Student: The target is UPF0213 protein F3I50_16835 from Gammaproteobacteria: MSQQWQLYIVRTAKGSLYTGITTDVMRRFDQHQTGRGARALRGKGPLALVFHCDAGDRASASRLEYQVKQLTRQQKLQLVAGQPVSLESWLGITAGD

The starting nanobody, numbered sequentially along its chain, is: QVQLVESGGGLVQAGGSLRLSCAASGFTSDNVVFAWFRRAPGKEREFVAAILWMFGDTFYTDSVKGRFTISRDHAKNTVSLQMNSLRPEDTAVYYCAAVNPALRRYPGYDYWGQGTRVTVSA

This is the structural model for those sequences.
Amino acid sequence: MSQQWQLYIVRTAKGSLYTGITTDVMRRFDQHQTGRGARALRGKGPLALVFHCDAGDRASASRLEYQVKQLTRQQKLQLVAGQPVSLESWLGITAGD
Amino acid sequence: QVQLVESGGGLVQAGGSLRLSCAASGFTSDNVVFAWFRRAPGKEREFVAAILWMFGDTFYTDSVKGRFTISRDHAKNTVSLQMNSLRPEDTAVYYCAAVNPALRRYPGYDYWGQGTRVTVSA
């Protein structure tokens, strides 16, 4: 059976919002916090995990990741503030597509 | 265990101000998103404002921008909503909500207060 992928958003100390996908959000976030994760997040702590959700299989998660990465910072903050239970539905409303 | 207790609701004339407060307890980390939601009579609950507890980032629904200010006080473990230039349309029960996304598998606000009523008369 395919593993469940998750999409997540991390806020850096200076306010950048990083989007990623993984099969284990807690482990991946720990890697980021300890400098063993994404190069873009090294030295950017303290970090906060501000959003995550189930994203289906790898292909679905990759599509969602691409869509979320196209959002502006303000749109990502709107997503975080909403904490929507359905990311696909939220993206359909916000993206206008 | 997490508890949220709202206060500060009441009756006010249009153009007036109220300050709502949400006392929060039981959180084990600063990785929390706090929000205010409201439910007007006969309507669905709607988002009003949110704040990232750790960093202070804020977000507001368009209808309250410039009139409402969400803020936090780390010393008192409170989140507040200063509501200025109130209109009859702001009449609702206001709810404090919170989530620690790092402790939950699924998105959404987990913790909710019981609400405080705000009535704005013409």

All structures and binding effects discussed here are computed, not measured.

The first mutant carries P107M and G108E in CDR3. Pro107 rests against target Phe51, Cys53, Pro84 and Val85, and Gly108 shares a backbone hydrogen bond with target Gln83. What happens?

Tutor: It comes out far behind in the prediction, so the starting design remains the baseline. Met107 reaches only target Phe51 and Gln83, and Glu108 finds no lasting partner. The proline and glycine may shape this loop, but their effects cannot be separated here.

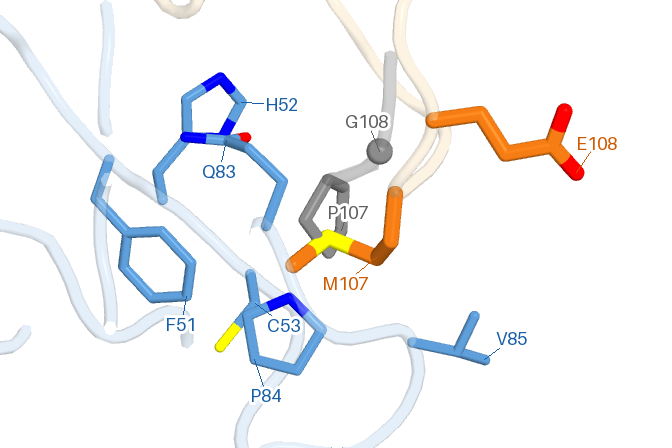
P107M and G108E, with old side chains gray, new ones orange, and target residues, including Phe51, Gln83 and Val85, blue. Each close-up shows one of several predicted models, with close polar atoms joined by dashes; the description keeps to bonds found in a majority of the models.

Student: What about F59W in CDR2 with Y109Q in CDR3? Phe59 contacts target Gln78 and Ala81; Tyr109 contacts target Ala81 and Gln83 and hydrogen-bonds to the Ala81 backbone.

Tutor: The predicted effect is strongly negative. The nanobody cannot be placed reliably, perhaps because the pair disturbs its hold around target Ala81.

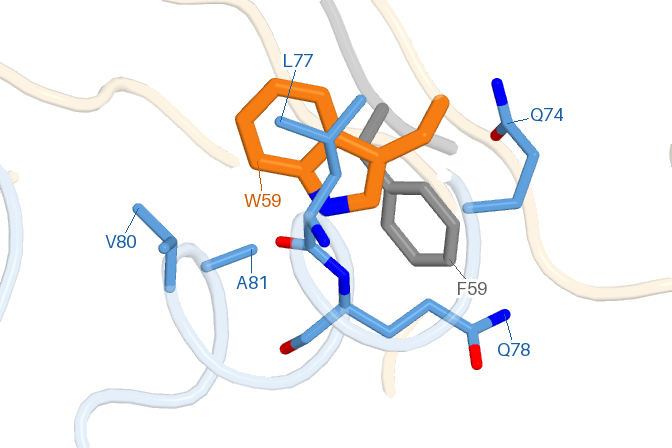
F59W near target Leu77, Gln78 and Ala81.

Student: In CDR2, Met54 only grazes target Leu47 and Ala48. How does M54K fare?

Tutor: It is predicted to be harmful. Lys54 brushes target Pro46 and Leu47, while binder Asn31 and Phe55 lose their packing against target Ala48 and Ala13, respectively. A charge may suit this nonpolar patch poorly.

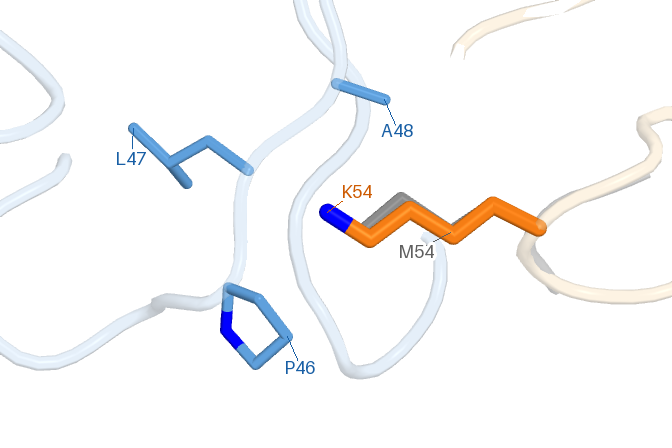
M54K beside target Pro46, Leu47 and Ala48.

Student: And P101N with G108L, both in CDR3? Pro101 touches target Val50, and its backbone hydrogen-bonds to target His52; Gly108 has its bond to target Gln83.

Tutor: This mutant is far inferior by the score. Yet Asn101 keeps the His52 bond, adds one to the Val50 backbone, and contacts target Leu49, Val50 and His52. Leu108 lacks the Gln83 bond and takes over target Val85 from binder Pro107. Losing glycine may be the cost, though neither edit is tested alone.

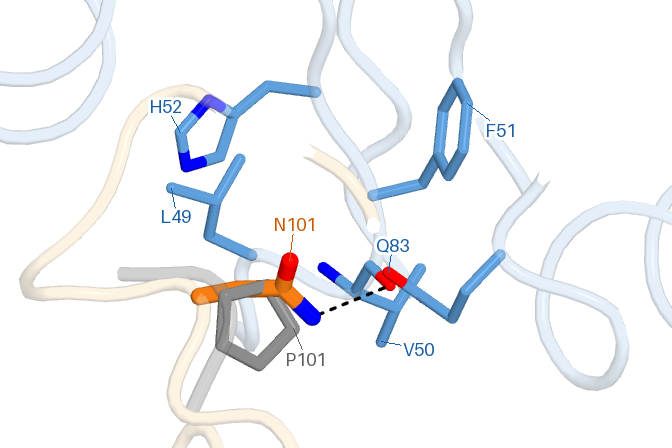
P101N along target Leu49, Val50 and His52.

Student: Asp57 in CDR2 forms salt bridges with target Arg11 and Arg73. What does D57L do?

Tutor: The mutant is expected to be a much weaker binder, and no dependable arrangement emerges. Leucine cannot pair with arginine's charge, so the aspartate probably helps anchor the loop.

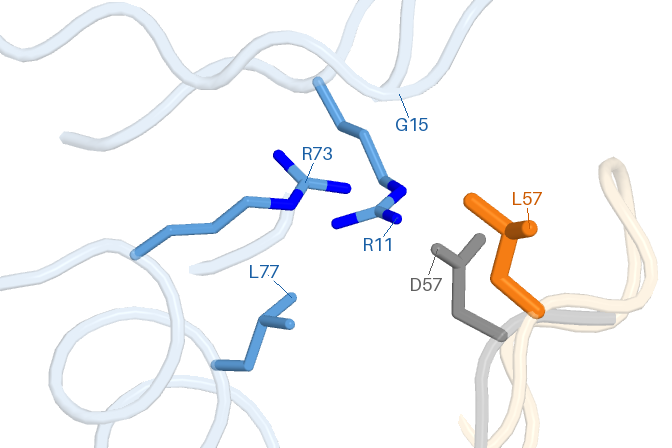
D57L near target Arg11 and Arg73.

Student: Nearby, binder Phe55 lies against target Arg11, Ala13, Pro46 and Ala48. What about F55N?

Tutor: It is predicted to be very harmful, leaving the binding position uncertain. A small polar amide presumably cannot replace the ring's broad packing surface.

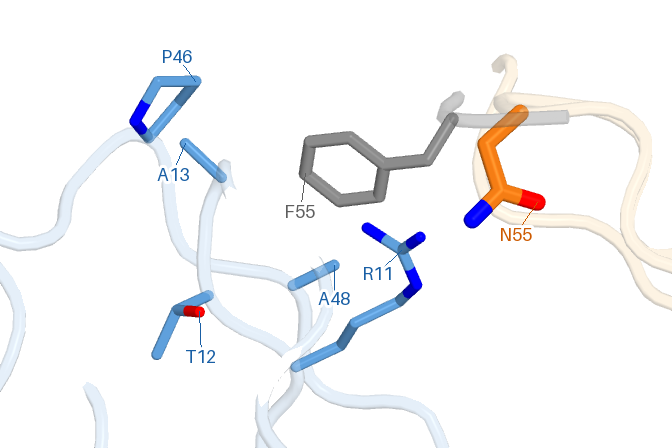
F55N among target Arg11, Ala13, Pro46 and Ala48.

Student: Y109M replaces the tyrosine that meets target Ala81 and Gln83. How does it compare?

Tutor: It falls far behind the baseline in the prediction. Met109 only skims target Ala81, without the hydrogen bond, and the binder's framework Phe47 loses Ala81 too. The ring, the hydroxyl or both seem to matter.

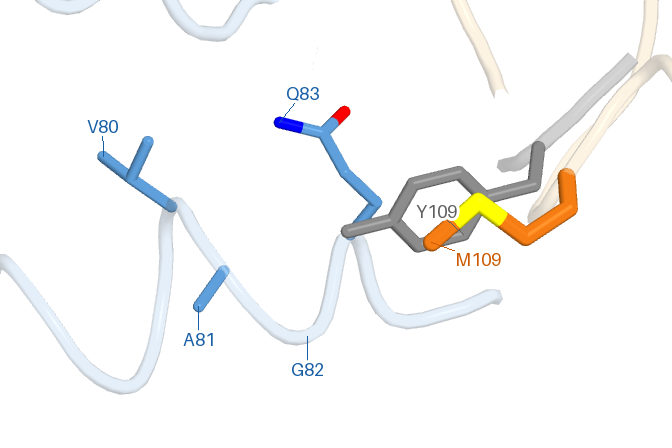
Y109M beside target Ala81 and Gln83.

Student: Leu52 in CDR2 lightly touches target Arg11, Val50 and Val80. What follows from L52F?

Tutor: The predicted effect is negative, although Phe52 packs against all three. Binder Asn31 loses target Ala48 and binder Phe55 loses target Ala13, so the ring may displace its neighbours.

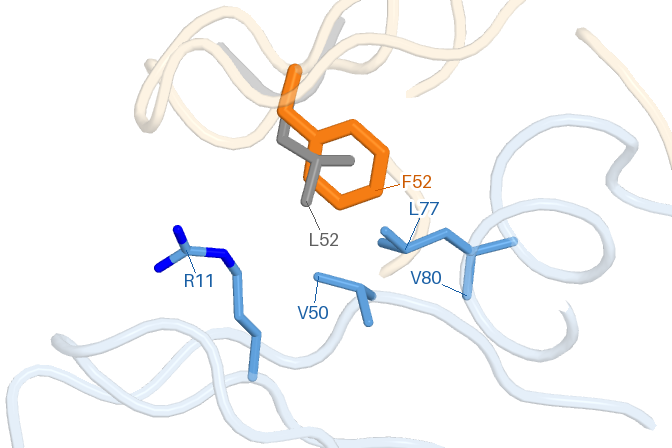
L52F facing target Arg11, Val50 and Val80.

Student: And P107I, at the proline touching target Phe51, Cys53, Pro84 and Val85?

Tutor: It is inferior by the score. Ile107 retains only Val85, suggesting that proline's compact ring fits this surface better.

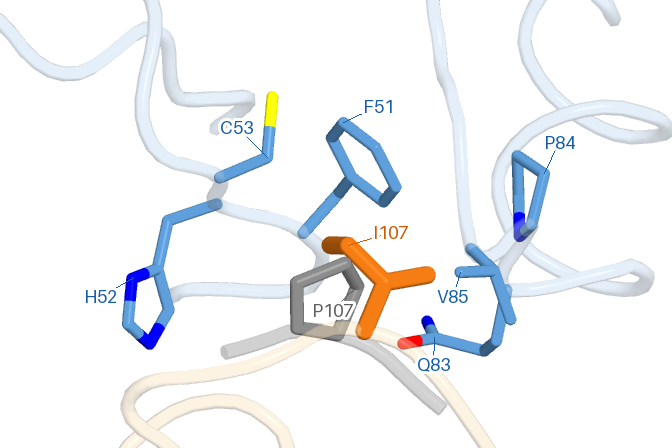
P107I near target Phe51, Cys53, Pro84 and Val85.

Student: What about D57S with Y109F? Asp57 pairs with target Arg11 and Arg73, and Tyr109 hydrogen-bonds to the backbone of target Ala81.

Tutor: This mutant is expected to be a far weaker binder. Ser57 hardly reaches target Arg11, and Phe109 keeps target Gln83 but loses Ala81. The missing charge, the missing hydroxyl or both could be responsible.

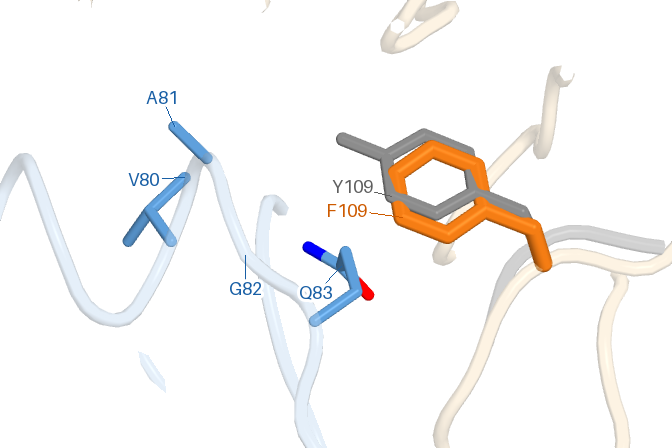
Y109F beside target Ala81 and Gln83.

Student: Val33 in CDR1 scarcely reaches target Val50, Val80 and Gln83. How does V33I do?

Tutor: It comes out ahead in the prediction and becomes the baseline. Ile33 settles against target Gln83, its extra carbon probably closing a small gap.

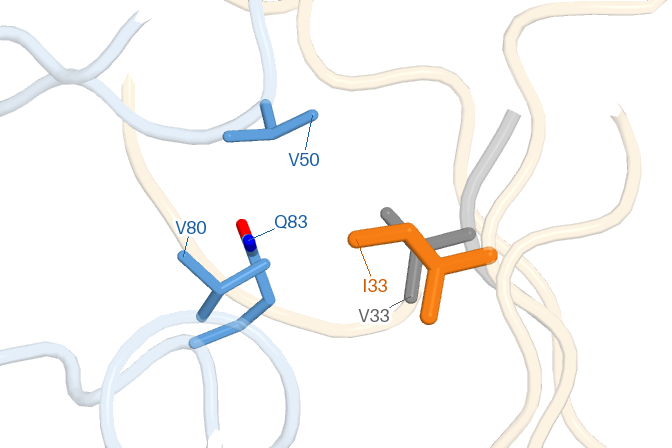
V33I facing target Val50, Val80 and Gln83.

Student: And P101L, where the proline touches target Val50 and bonds through its backbone to target His52?

Tutor: The predicted effect is positive, so Leu101 joins Ile33 in the baseline. It keeps the backbone bond and lies along target Leu49, Val50, Phe51 and His52. Covering more of this strand apparently outweighs losses elsewhere, including binder Asp57's salt bridge to target Arg73.

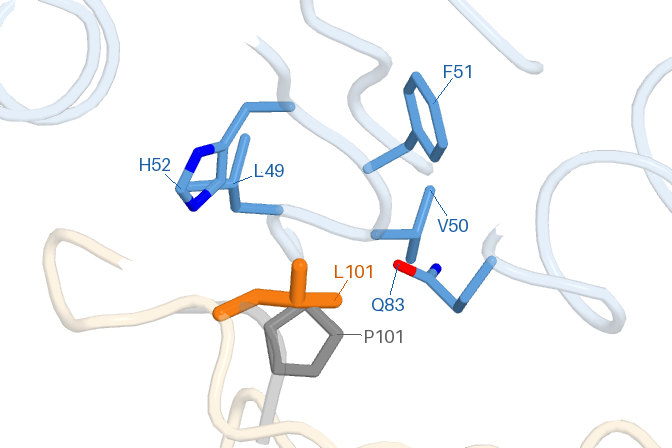
P101L along target Leu49, Val50, Phe51 and His52.

Student: In CDR3, Ala102 now just grazes target Met26, and Asp110 has no consistent partner on the target. What do A102V and D110S do together?

Tutor: The mutant is superior by the score, and both edits enter the baseline. Val102 reaches target Phe29, while Ser110 still has no lasting contact. Binder Arg104 also gains hydrogen bonds to target Gln83 and the His52 backbone. The new hydrophobic contact may help, but so might removing the charge.

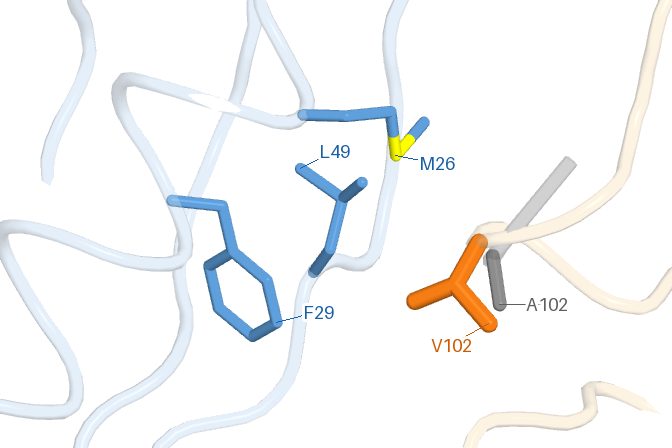
A102V near target Met26, Phe29 and Leu49.

Student: What about I33Y with F55K? In this baseline Ile33 only brushes target Val50, Val80 and Gln83, while Phe55 covers target Arg11, Ala13, Pro46 and Ala48.

Tutor: The pair is predicted to be very harmful, and the nanobody shifts on the target. Tyr33 meets target Val80 and Ala81, but Lys55 holds nothing steadily, and binder Asn31 leaves target Ala48 and Leu49. Losing the ring is a plausible cause, as with F55N, though the bulky tyrosine may contribute.

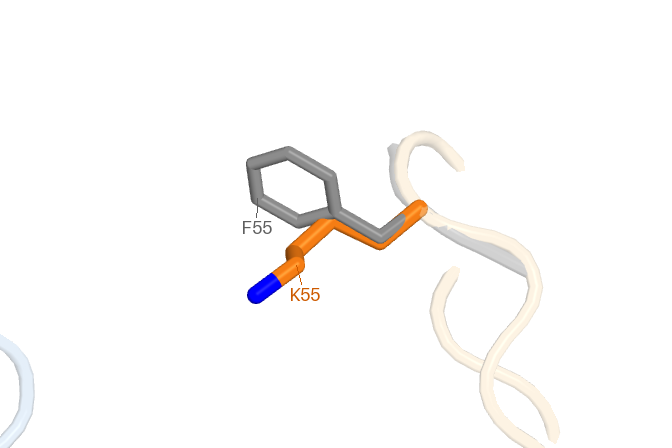
F55K, with the previous binder laid over the new arrangement and no target residue close enough to draw.

Student: Arg104 in CDR3 rests on target His52 and hydrogen-bonds to its side chain, its backbone and target Gln83. How does R104M fare?

Tutor: It is predicted to be harmless, about level with the baseline, which keeps Arg104. Met104 has just a backbone hydrogen bond to target His52, while binder Pro107 regains target Phe51, Cys53 and Pro84. That packing may offset the lost bonds.

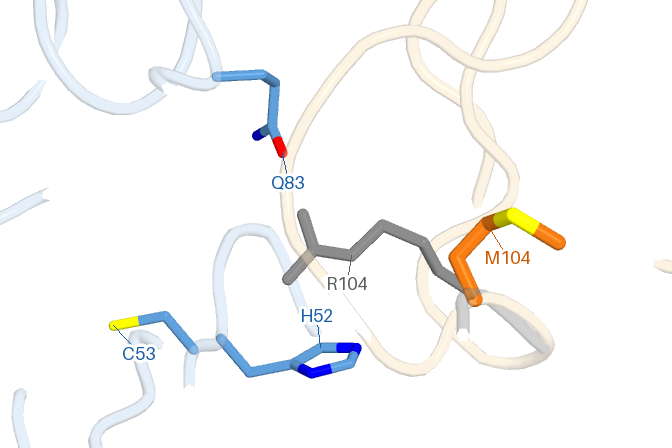
R104M near target His52, Cys53 and Gln83.

Student: And N31L with V102F? Asn31 in CDR1 contacts target Ala48 and Leu49 and hydrogen-bonds to the Leu49 backbone; Val102 touches target Phe29.

Tutor: This mutant comes out far behind in the prediction. Phe102 reaches target Met26 as well as Phe29, but Leu31 keeps only target Ala48, which binder Met54 loses. Leucine's side chain cannot make the hydrogen bond, which may explain the drop, although the larger ring could also fit poorly.

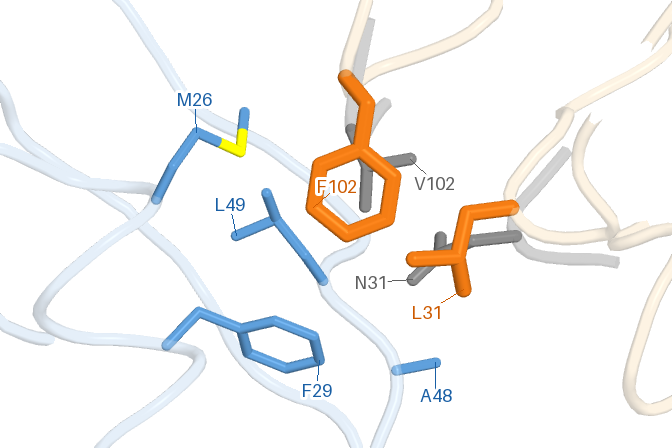
V102F and N31L near target Met26, Phe29, Ala48 and Leu49.

Student: Which design is best overall?

Tutor: The one carrying V33I, P101L, A102V and D110S. It comes out far ahead of the start in the prediction, with a confidently modelled interface. Its sequence is: QVQLVESGGGLVQAGGSLRLSCAASGFTSDNVIFAWFRRAPGKEREFVAAILWMFGDTFYTDSVKGRFTISRDHAKNTVSLQMNSLRPEDTAVYYCAAVNLVLRRYPGYSYWGQGTRVTVSA

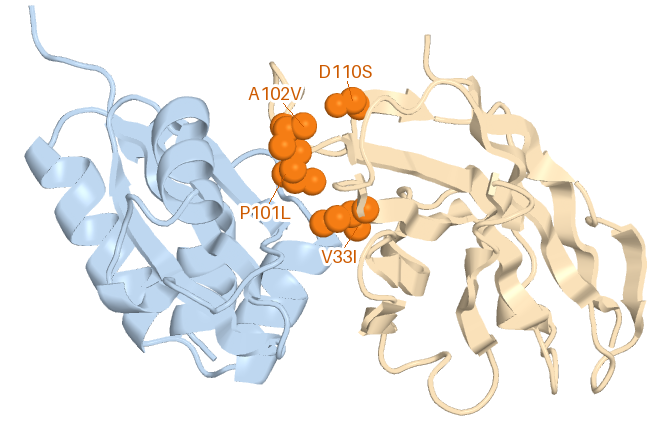
The final complex, with the target pale blue, the binder pale orange, and side chains that differ from the start as orange spheres.

Student: So what does this target want from a binder?

Tutor: The predictions favor an aromatic ring at binder position 55, against target Arg11, Ala13, Pro46 and Ala48, and an acid at 57 to pair with Arg11. They favor tyrosine at 109, bonded to the backbone of target Ala81, a residue that binder Phe47 and Phe59 also contact, and proline at 107. Binder Asn31, Phe59 and Gly108 look worth keeping, though that evidence comes only from paired edits.

The predicted gains come with modestly larger aliphatic side chains: isoleucine at 33, leucine at 101 along the target strand from Leu49 to Phe51, and possibly valine at 102 against target Phe29. Position 104 accepts arginine or methionine. The predictions argue against lysine at 54, polar residues at 55, phenylalanine at 52, and giving up the salt bridge at 57 or the hydrogen-bonding ring at 109.